# Designing a minibinder for the ferric uptake regulation protein

The target, the ferric uptake regulation protein from Betaproteobacteria: MEPLVAKPNLAGHLRACGVTPTQQRLIISEVLFDKRQHLSAEQILRKVAHRDASVSRATVYNTLNLFVDKKLIKALIINKSKVFYDTNVSNHHHVYNVDTGELVDVCADHVVISALPPLPSGIELEGADVVIRVRQAPVA

The starting binder: QRRYYTDPEEQWDVVFYVFMRHMSRGPARVSYAGLVRDIREAGVELSDEILDVIREMVEEAKELAAQ

Computed backbone of the complex, before any changes:
Amino acid sequence: MEPLVAKPNLAGHLRACGVTPTQQRLIISEVLFDKRQHLSAEQILRKVAHRDASVSRATVYNTLNLFVDKKLIKALIINKSKVFYDTNVSNHHHVYNVDTGELVDVCADHVVISALPPLPSGIELEGADVVIRVRQAPVA
Amino acid sequence: QRRYYTDPEEQWDVVFYVFMRHMSRGPARVSYAGLVRDIREAGVELSDEILDVIREMVEEAKELAAQ
Repeated sequence: MEPLVAKPNLAGHLRACGVTPTQQRLIISEVLFDKRQHLSAEQILRKVAHRDASVSRATVYNTLNLFVDKKLIKALIINKSKVFYDTNVSNHHHVYNVDTGELVDVCADHVVISALPPLPSGIELEGADVVIRVRQAPVA
Repeated sequence: QRRYYTDPEEQWDVVFYVFMRHMSRGPARVSYAGLVRDIREAGVELSDEILDVIREMVEEAKELAAQ
């Protein structure tokens, strides 16, 4: 299966979004852009450490924040203790299984947001992301 | 009352969540004392390893703010 961004193109991909492609940022990018995926910071750290154990946790955290800020990836905040990084930055939604912890993409066409509340004065809509929470059905 | 996280992976996720919240206000606003306070309040016991990572994150954030 081909990577989402092939290794020779990673530096160009970062530069196109205004990120200087340092060696550490390239290693993190290789992990992230291997495929469309949802990864926690800990999963990214483990995959990065396998490639280069000298990349610190602080570097990973700061790089992820930079990549979100530059729109290379999206942060999906599930709760105060669970954040996923999504390498699919297109408009779409998600299903989260609270029992398994799995996160699955849902095409925007499959969810209709029929209405939004009025926004306060001076506030513009940036977007709307739906997280549909599911669980394992009880065994009958 | 306050939940305490005992699973190390959850502890790191909380550390990073708090860091992300502080960074959203701008890297110049990120401080060691502020992160320590908020992470402890969120229910994470601050090991030497966690404190070292907080220091590194703050140092890097300050370098970013200076650019």

The site includes the target's helical residues A41, E42, R46 and R57 to N65, along with strand and loop residues from I77 to Y85. The binder meets it mainly with helices 1 and 3. All structures and outcomes here come from a computer model, and none is measured. Each design is compared with the template, the best sequence so far.

## 1. M23T

Binder M23, in helix 1, rests against target N65. What does the replacement M23T do?

By the model, this design is more likely to bind, and it becomes the template. T23 hydrogen-bonds to N65, so a short polar side chain probably suits that amide better than methionine does.

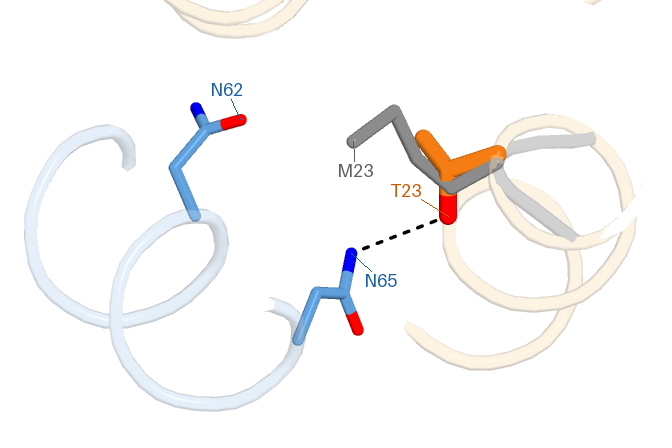
M23T near target N62 and N65, with the old side chain gray, the new one orange and target residues blue. Here and below, any dashes link polar atoms that lie close in one sampled model; the description keeps to bonds found in a majority of the models.

## 2. M57N

In helix 3, M57 lies against target A58 and Y61, and its backbone hydrogen-bonds to N62. How does M57N fare?

Predicted binding becomes far less likely. The model finds no reliable placement for the binder, which suggests that methionine's long nonpolar side chain is an anchor.

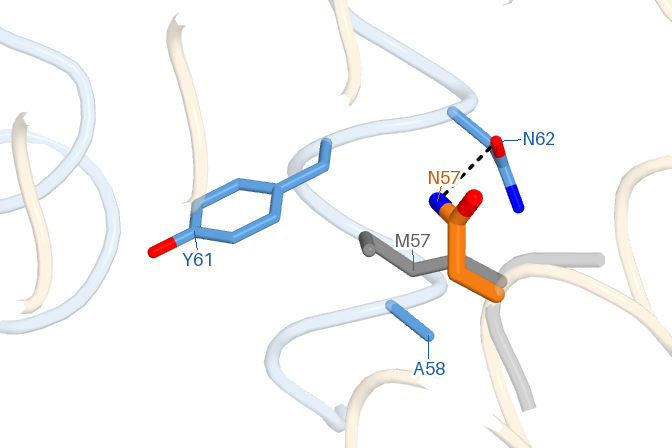
M57N with target A58, Y61 and N62.

## 3. E56L

E56, also in helix 3, only grazes target S56 and A58. What follows from E56L?

The design is less likely to bind, by the model. Leucine merely brushes A58 and N62, so it may give up a polar group without burying much surface in return.

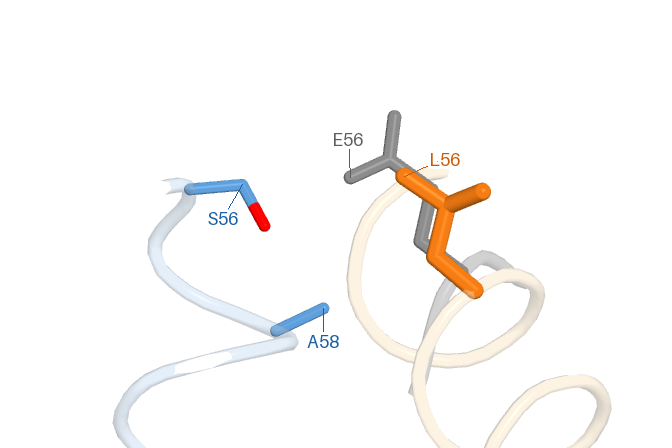
E56L beside target S56 and A58.

## 4. F19V

The ring of F19, in helix 1, contacts target Y61 and N62. What happens with F19V?

The model rates binding far less likely. Valine hardly reaches N65, and the binder loses the F16 contact with N65 and the E60 hydrogen bond to T59. Valine is probably too short to fill the ring's place.

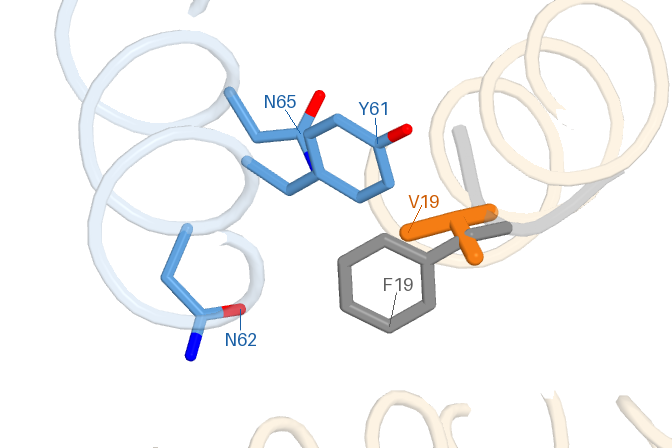
F19V with target Y61, N62 and N65.

## 5. V14I and M20W

In helix 1, V14 touches target S81, while M20 touches I77 and V83. How do V14I and M20W fare together?

The pair is predicted to be less likely to bind. I14 keeps S81, and W20 keeps I77 but loses V83. Tryptophan may fit poorly against these strands, though either replacement could be responsible.

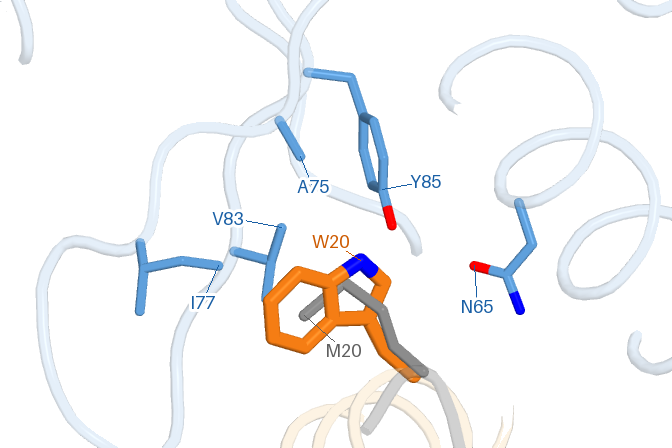
M20W near target I77, V83 and Y85.

## 6. E9W

E9, in helix 1, touches target E42 and forms a salt bridge with R46. What does E9W do?

Binding is far less likely, by the model. W9 hydrogen-bonds to E42 and reaches L45, but the salt bridge goes, as do the contacts of W12 with E42 and F16 with A41. The bulky ring may displace its neighbors.

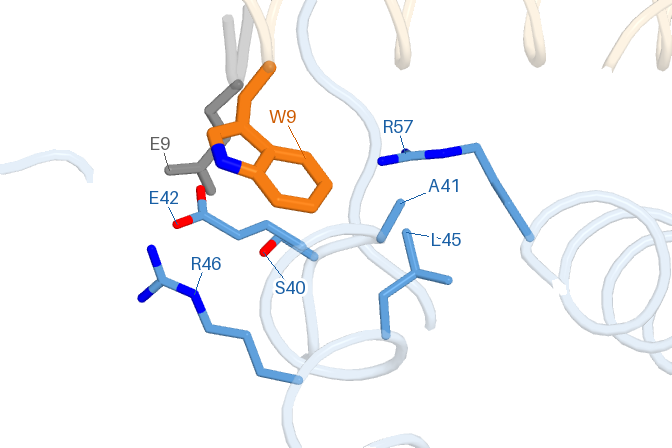
E9W with target E42, L45 and R46.

## 7. E60N

In the template, E60 of helix 3 hydrogen-bonds to target T59. What comes of E60N?

This design is more likely to bind in the model and takes over as the template. N60 sits against N62 and hydrogen-bonds to it, while F19 shifts from Y61 to N65. A compact amide, able to donate and accept hydrogen bonds, plausibly matches the target's asparagine.

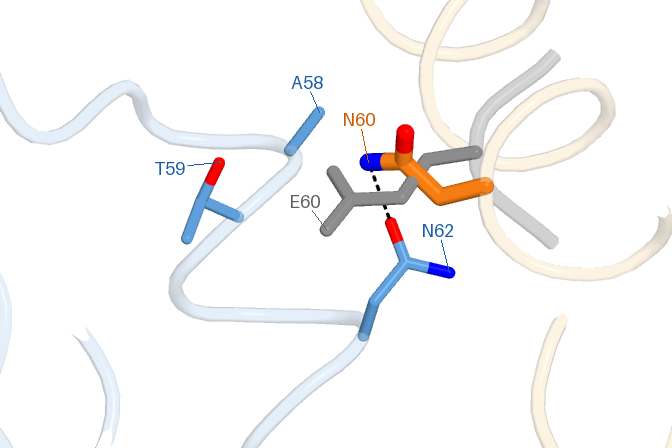
E60N beside target T59 and N62.

## 8. E10Y and F19L

In helix 1, E10 touches target S81, and F19 now leans on N65. What is the effect of E10Y with F19L?

Together they leave the design less likely to bind, by the model. Y10 keeps S81, L19 touches Y61 instead of N65, and W12 loses its packing on Y61. Losing the ring at 19 may matter, as with F19V, but the two effects cannot be separated.

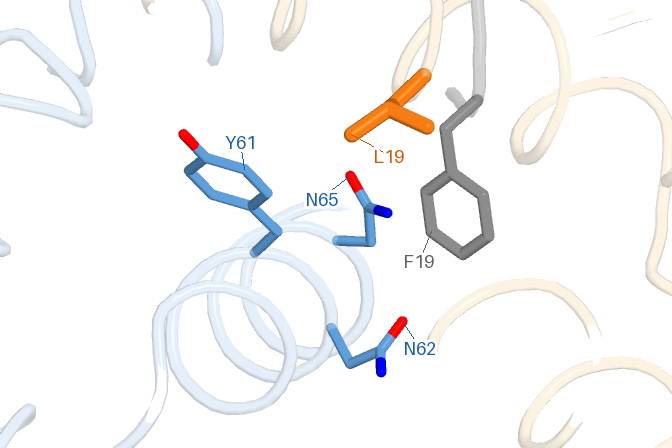
F19L with target Y61, N62 and N65.

## 9. E10R and D13E

E10 and D13, one turn apart in helix 1, both contact target S81. How do E10R and D13E fare?

The design is about as likely to bind, by the model, so the template stays. R10 grazes K82, and E13 forms a salt bridge with it. That bridge may be too exposed to add much, or the nearby arginine may offset it.

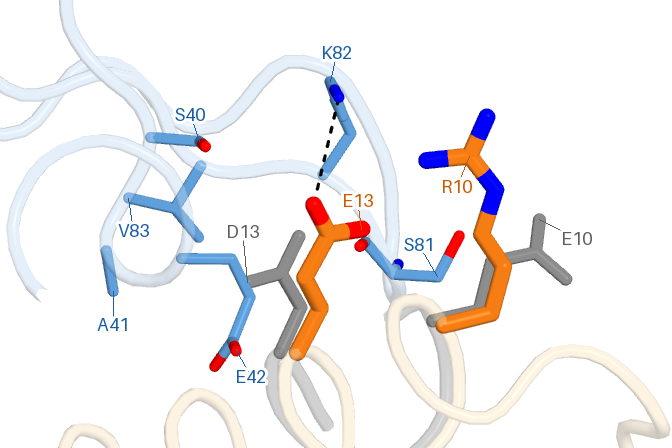
E10R and D13E near target S81 and K82.

## 10. E9H

In the current template, E9 rests on target E42. What does E9H do?

The predicted chance of binding hardly moves, and the template is kept. H9 holds the E42 contact. Negative charge seems dispensable here, which points to bulk as the likelier trouble with E9W.

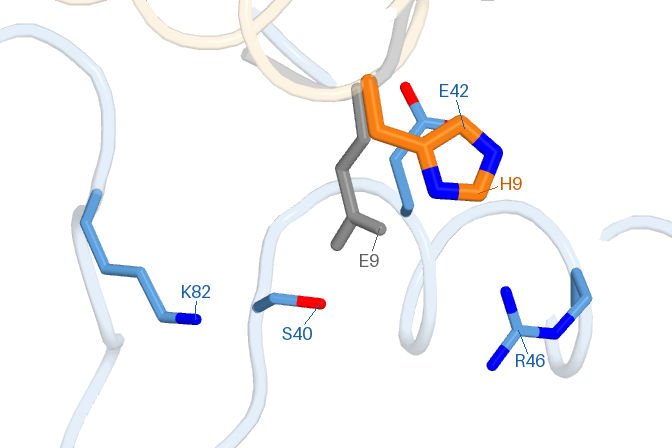
E9H with target E42 and R46.

## 11. M57K

M57 now packs against target A58, Y61 and N62, with its backbone bonded to N62. What happens with M57K?

The model finds this design less likely to bind. The binder shifts, and K57 hydrogen-bonds to N65 and forms a salt bridge with D69, while F19 and T23 lose their holds on N65. Lysine's charge probably favors polar partners over methionine's nonpolar seat.

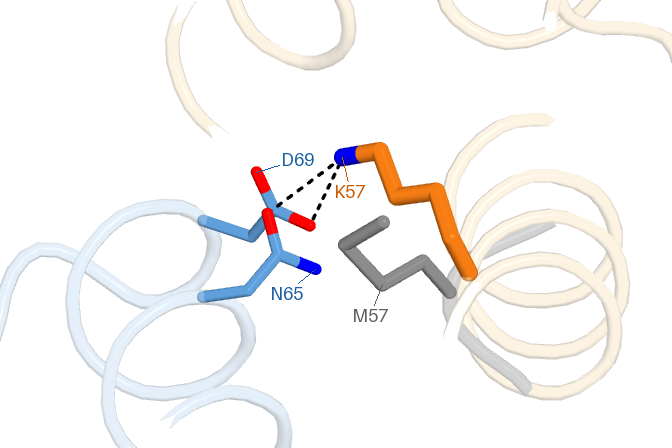
M57K near target N65 and D69, with the old binder laid onto the new pose.

## 12. E10Q

E10 lies against S81 in a target loop. What follows from E10Q?

Binding stays about as likely in the model, and the template is unchanged. Q10 only skims S81, suggesting that neither this contact nor the charge contributes much.

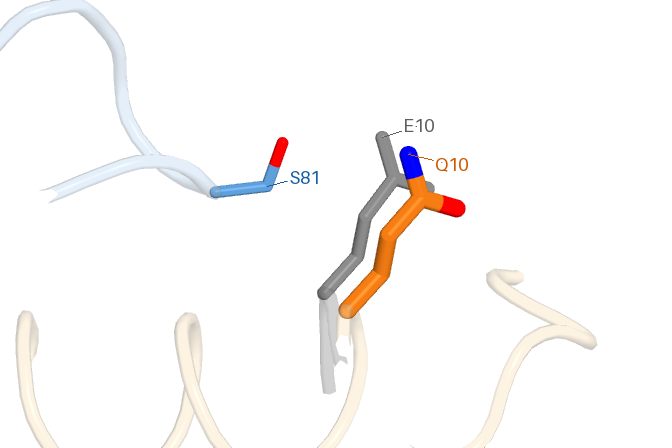
E10Q beside target S81.

## 13. N60H

N60 touches target N62 and hydrogen-bonds to it. How does N60H fare?

By the model, it is far less likely to bind. H60 keeps the hydrogen bond and also touches T59, but M57 loses both its packing and its backbone bond with N62. The rigid ring may push this part of helix 3 out of position.

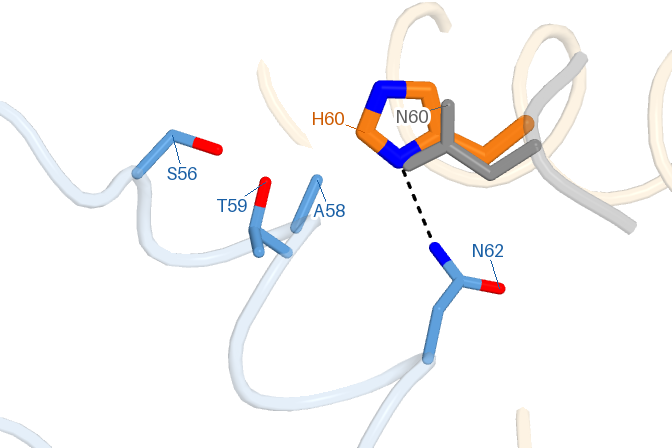
N60H with target T59 and N62.

## 14. Y17V

Y17, in helix 1, lies on I77 in a target strand. What does Y17V do?

Predicted binding is far less likely, and the model cannot place the binder with confidence. Valine probably lacks the reach and broad face needed to cover I77.

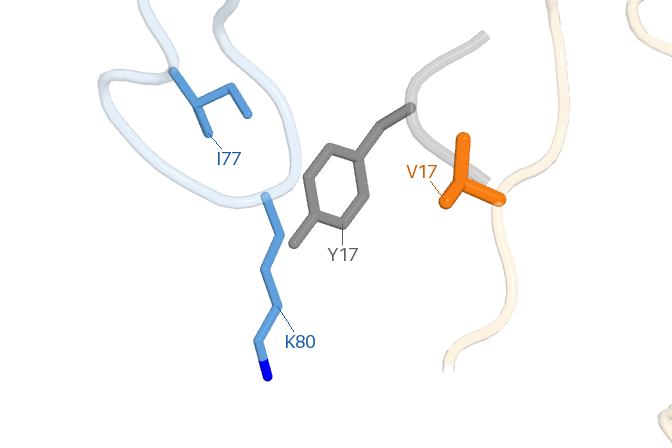
Y17V near target I77 and K80, with the variant laid onto the earlier design's pose.

## 15. F16A and M20A

In helix 1, F16 contacts target Y61, L64, N65 and Y85, while M20 now only grazes N65, A75, V83 and Y85. What comes of F16A with M20A?

The design is more likely to bind, by the model, and becomes the template. A16 retains only Y61, and A20 brushes N65 and Y85. Elsewhere, D13 gains a salt bridge with K82 and Y17 reaches K80, though W12 and V53 lose packing on Y61. Smaller side chains may let the helix settle toward the target's loop, but neither replacement can be credited alone.

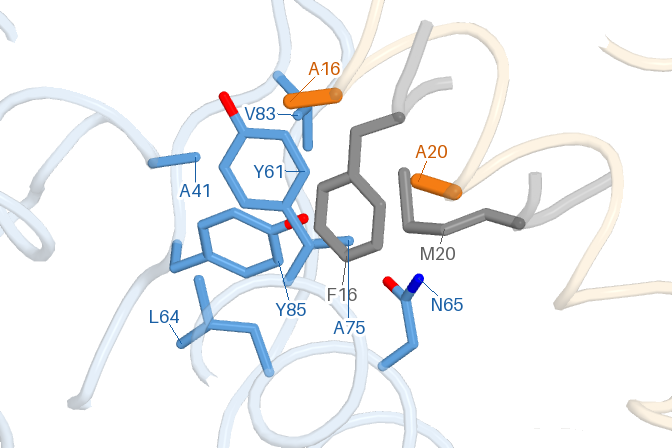
F16A and M20A with target Y61, L64, N65, V83 and Y85.

## 16. V53L

V53, in helix 3, sits against target R57 and A58. What happens with V53L?

The model makes binding less likely. L53 keeps both contacts and adds Y61, but the backbone bond from M57 to N62 is lost. The longer side chain may wedge the helix outward.

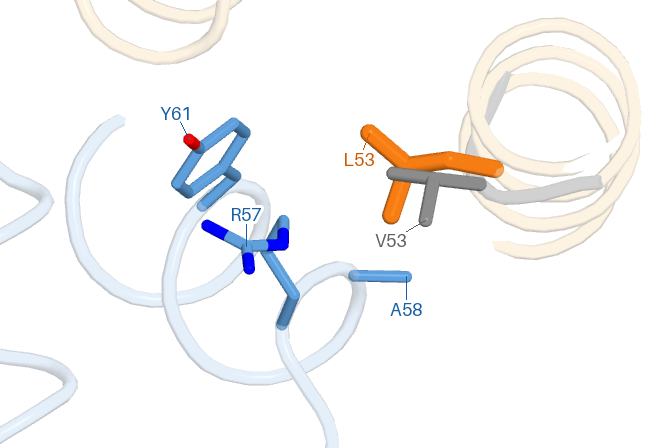
V53L with target R57, A58 and Y61.

## What the target wants

The best design comes from step 15 and carries M23T, E60N, F16A and M20A. By the model, it is far more likely to bind than the starting binder.

Its sequence: QRRYYTDPEEQWDVVAYVFARHTSRGPARVSYAGLVRDIREAGVELSDEILDVIREMVENAKELAAQ

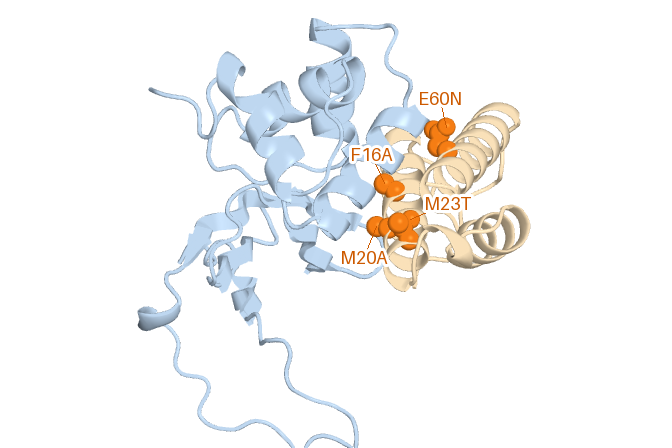
The final complex, with the target pale blue, the binder pale orange and the changed side chains as orange spheres.

The predictions favor aromatic rings at binder position 17, over target I77 and the K80–K82 stretch, and at 19, against Y61, N62 and N65. Beside target A58, they favor methionine at 57 and compact valine at 53. Short polar side chains suit the target's asparagines, with T23 bonding to N65 and N60 to N62. Alanines at 16 and 20 are favored as a pair. W12, never varied, lies against target E42 and R57.

Position 10 and the charge at 9 appear flexible. The predictions disfavor extra bulk at 9, 53 and 60, valine at 17 or 19, asparagine or lysine at 57, and leucine in place of E56, which hydrogen-bonds to target S56 in the final design. Above all, they disfavor gaining a contact at the cost of those its neighbors already make.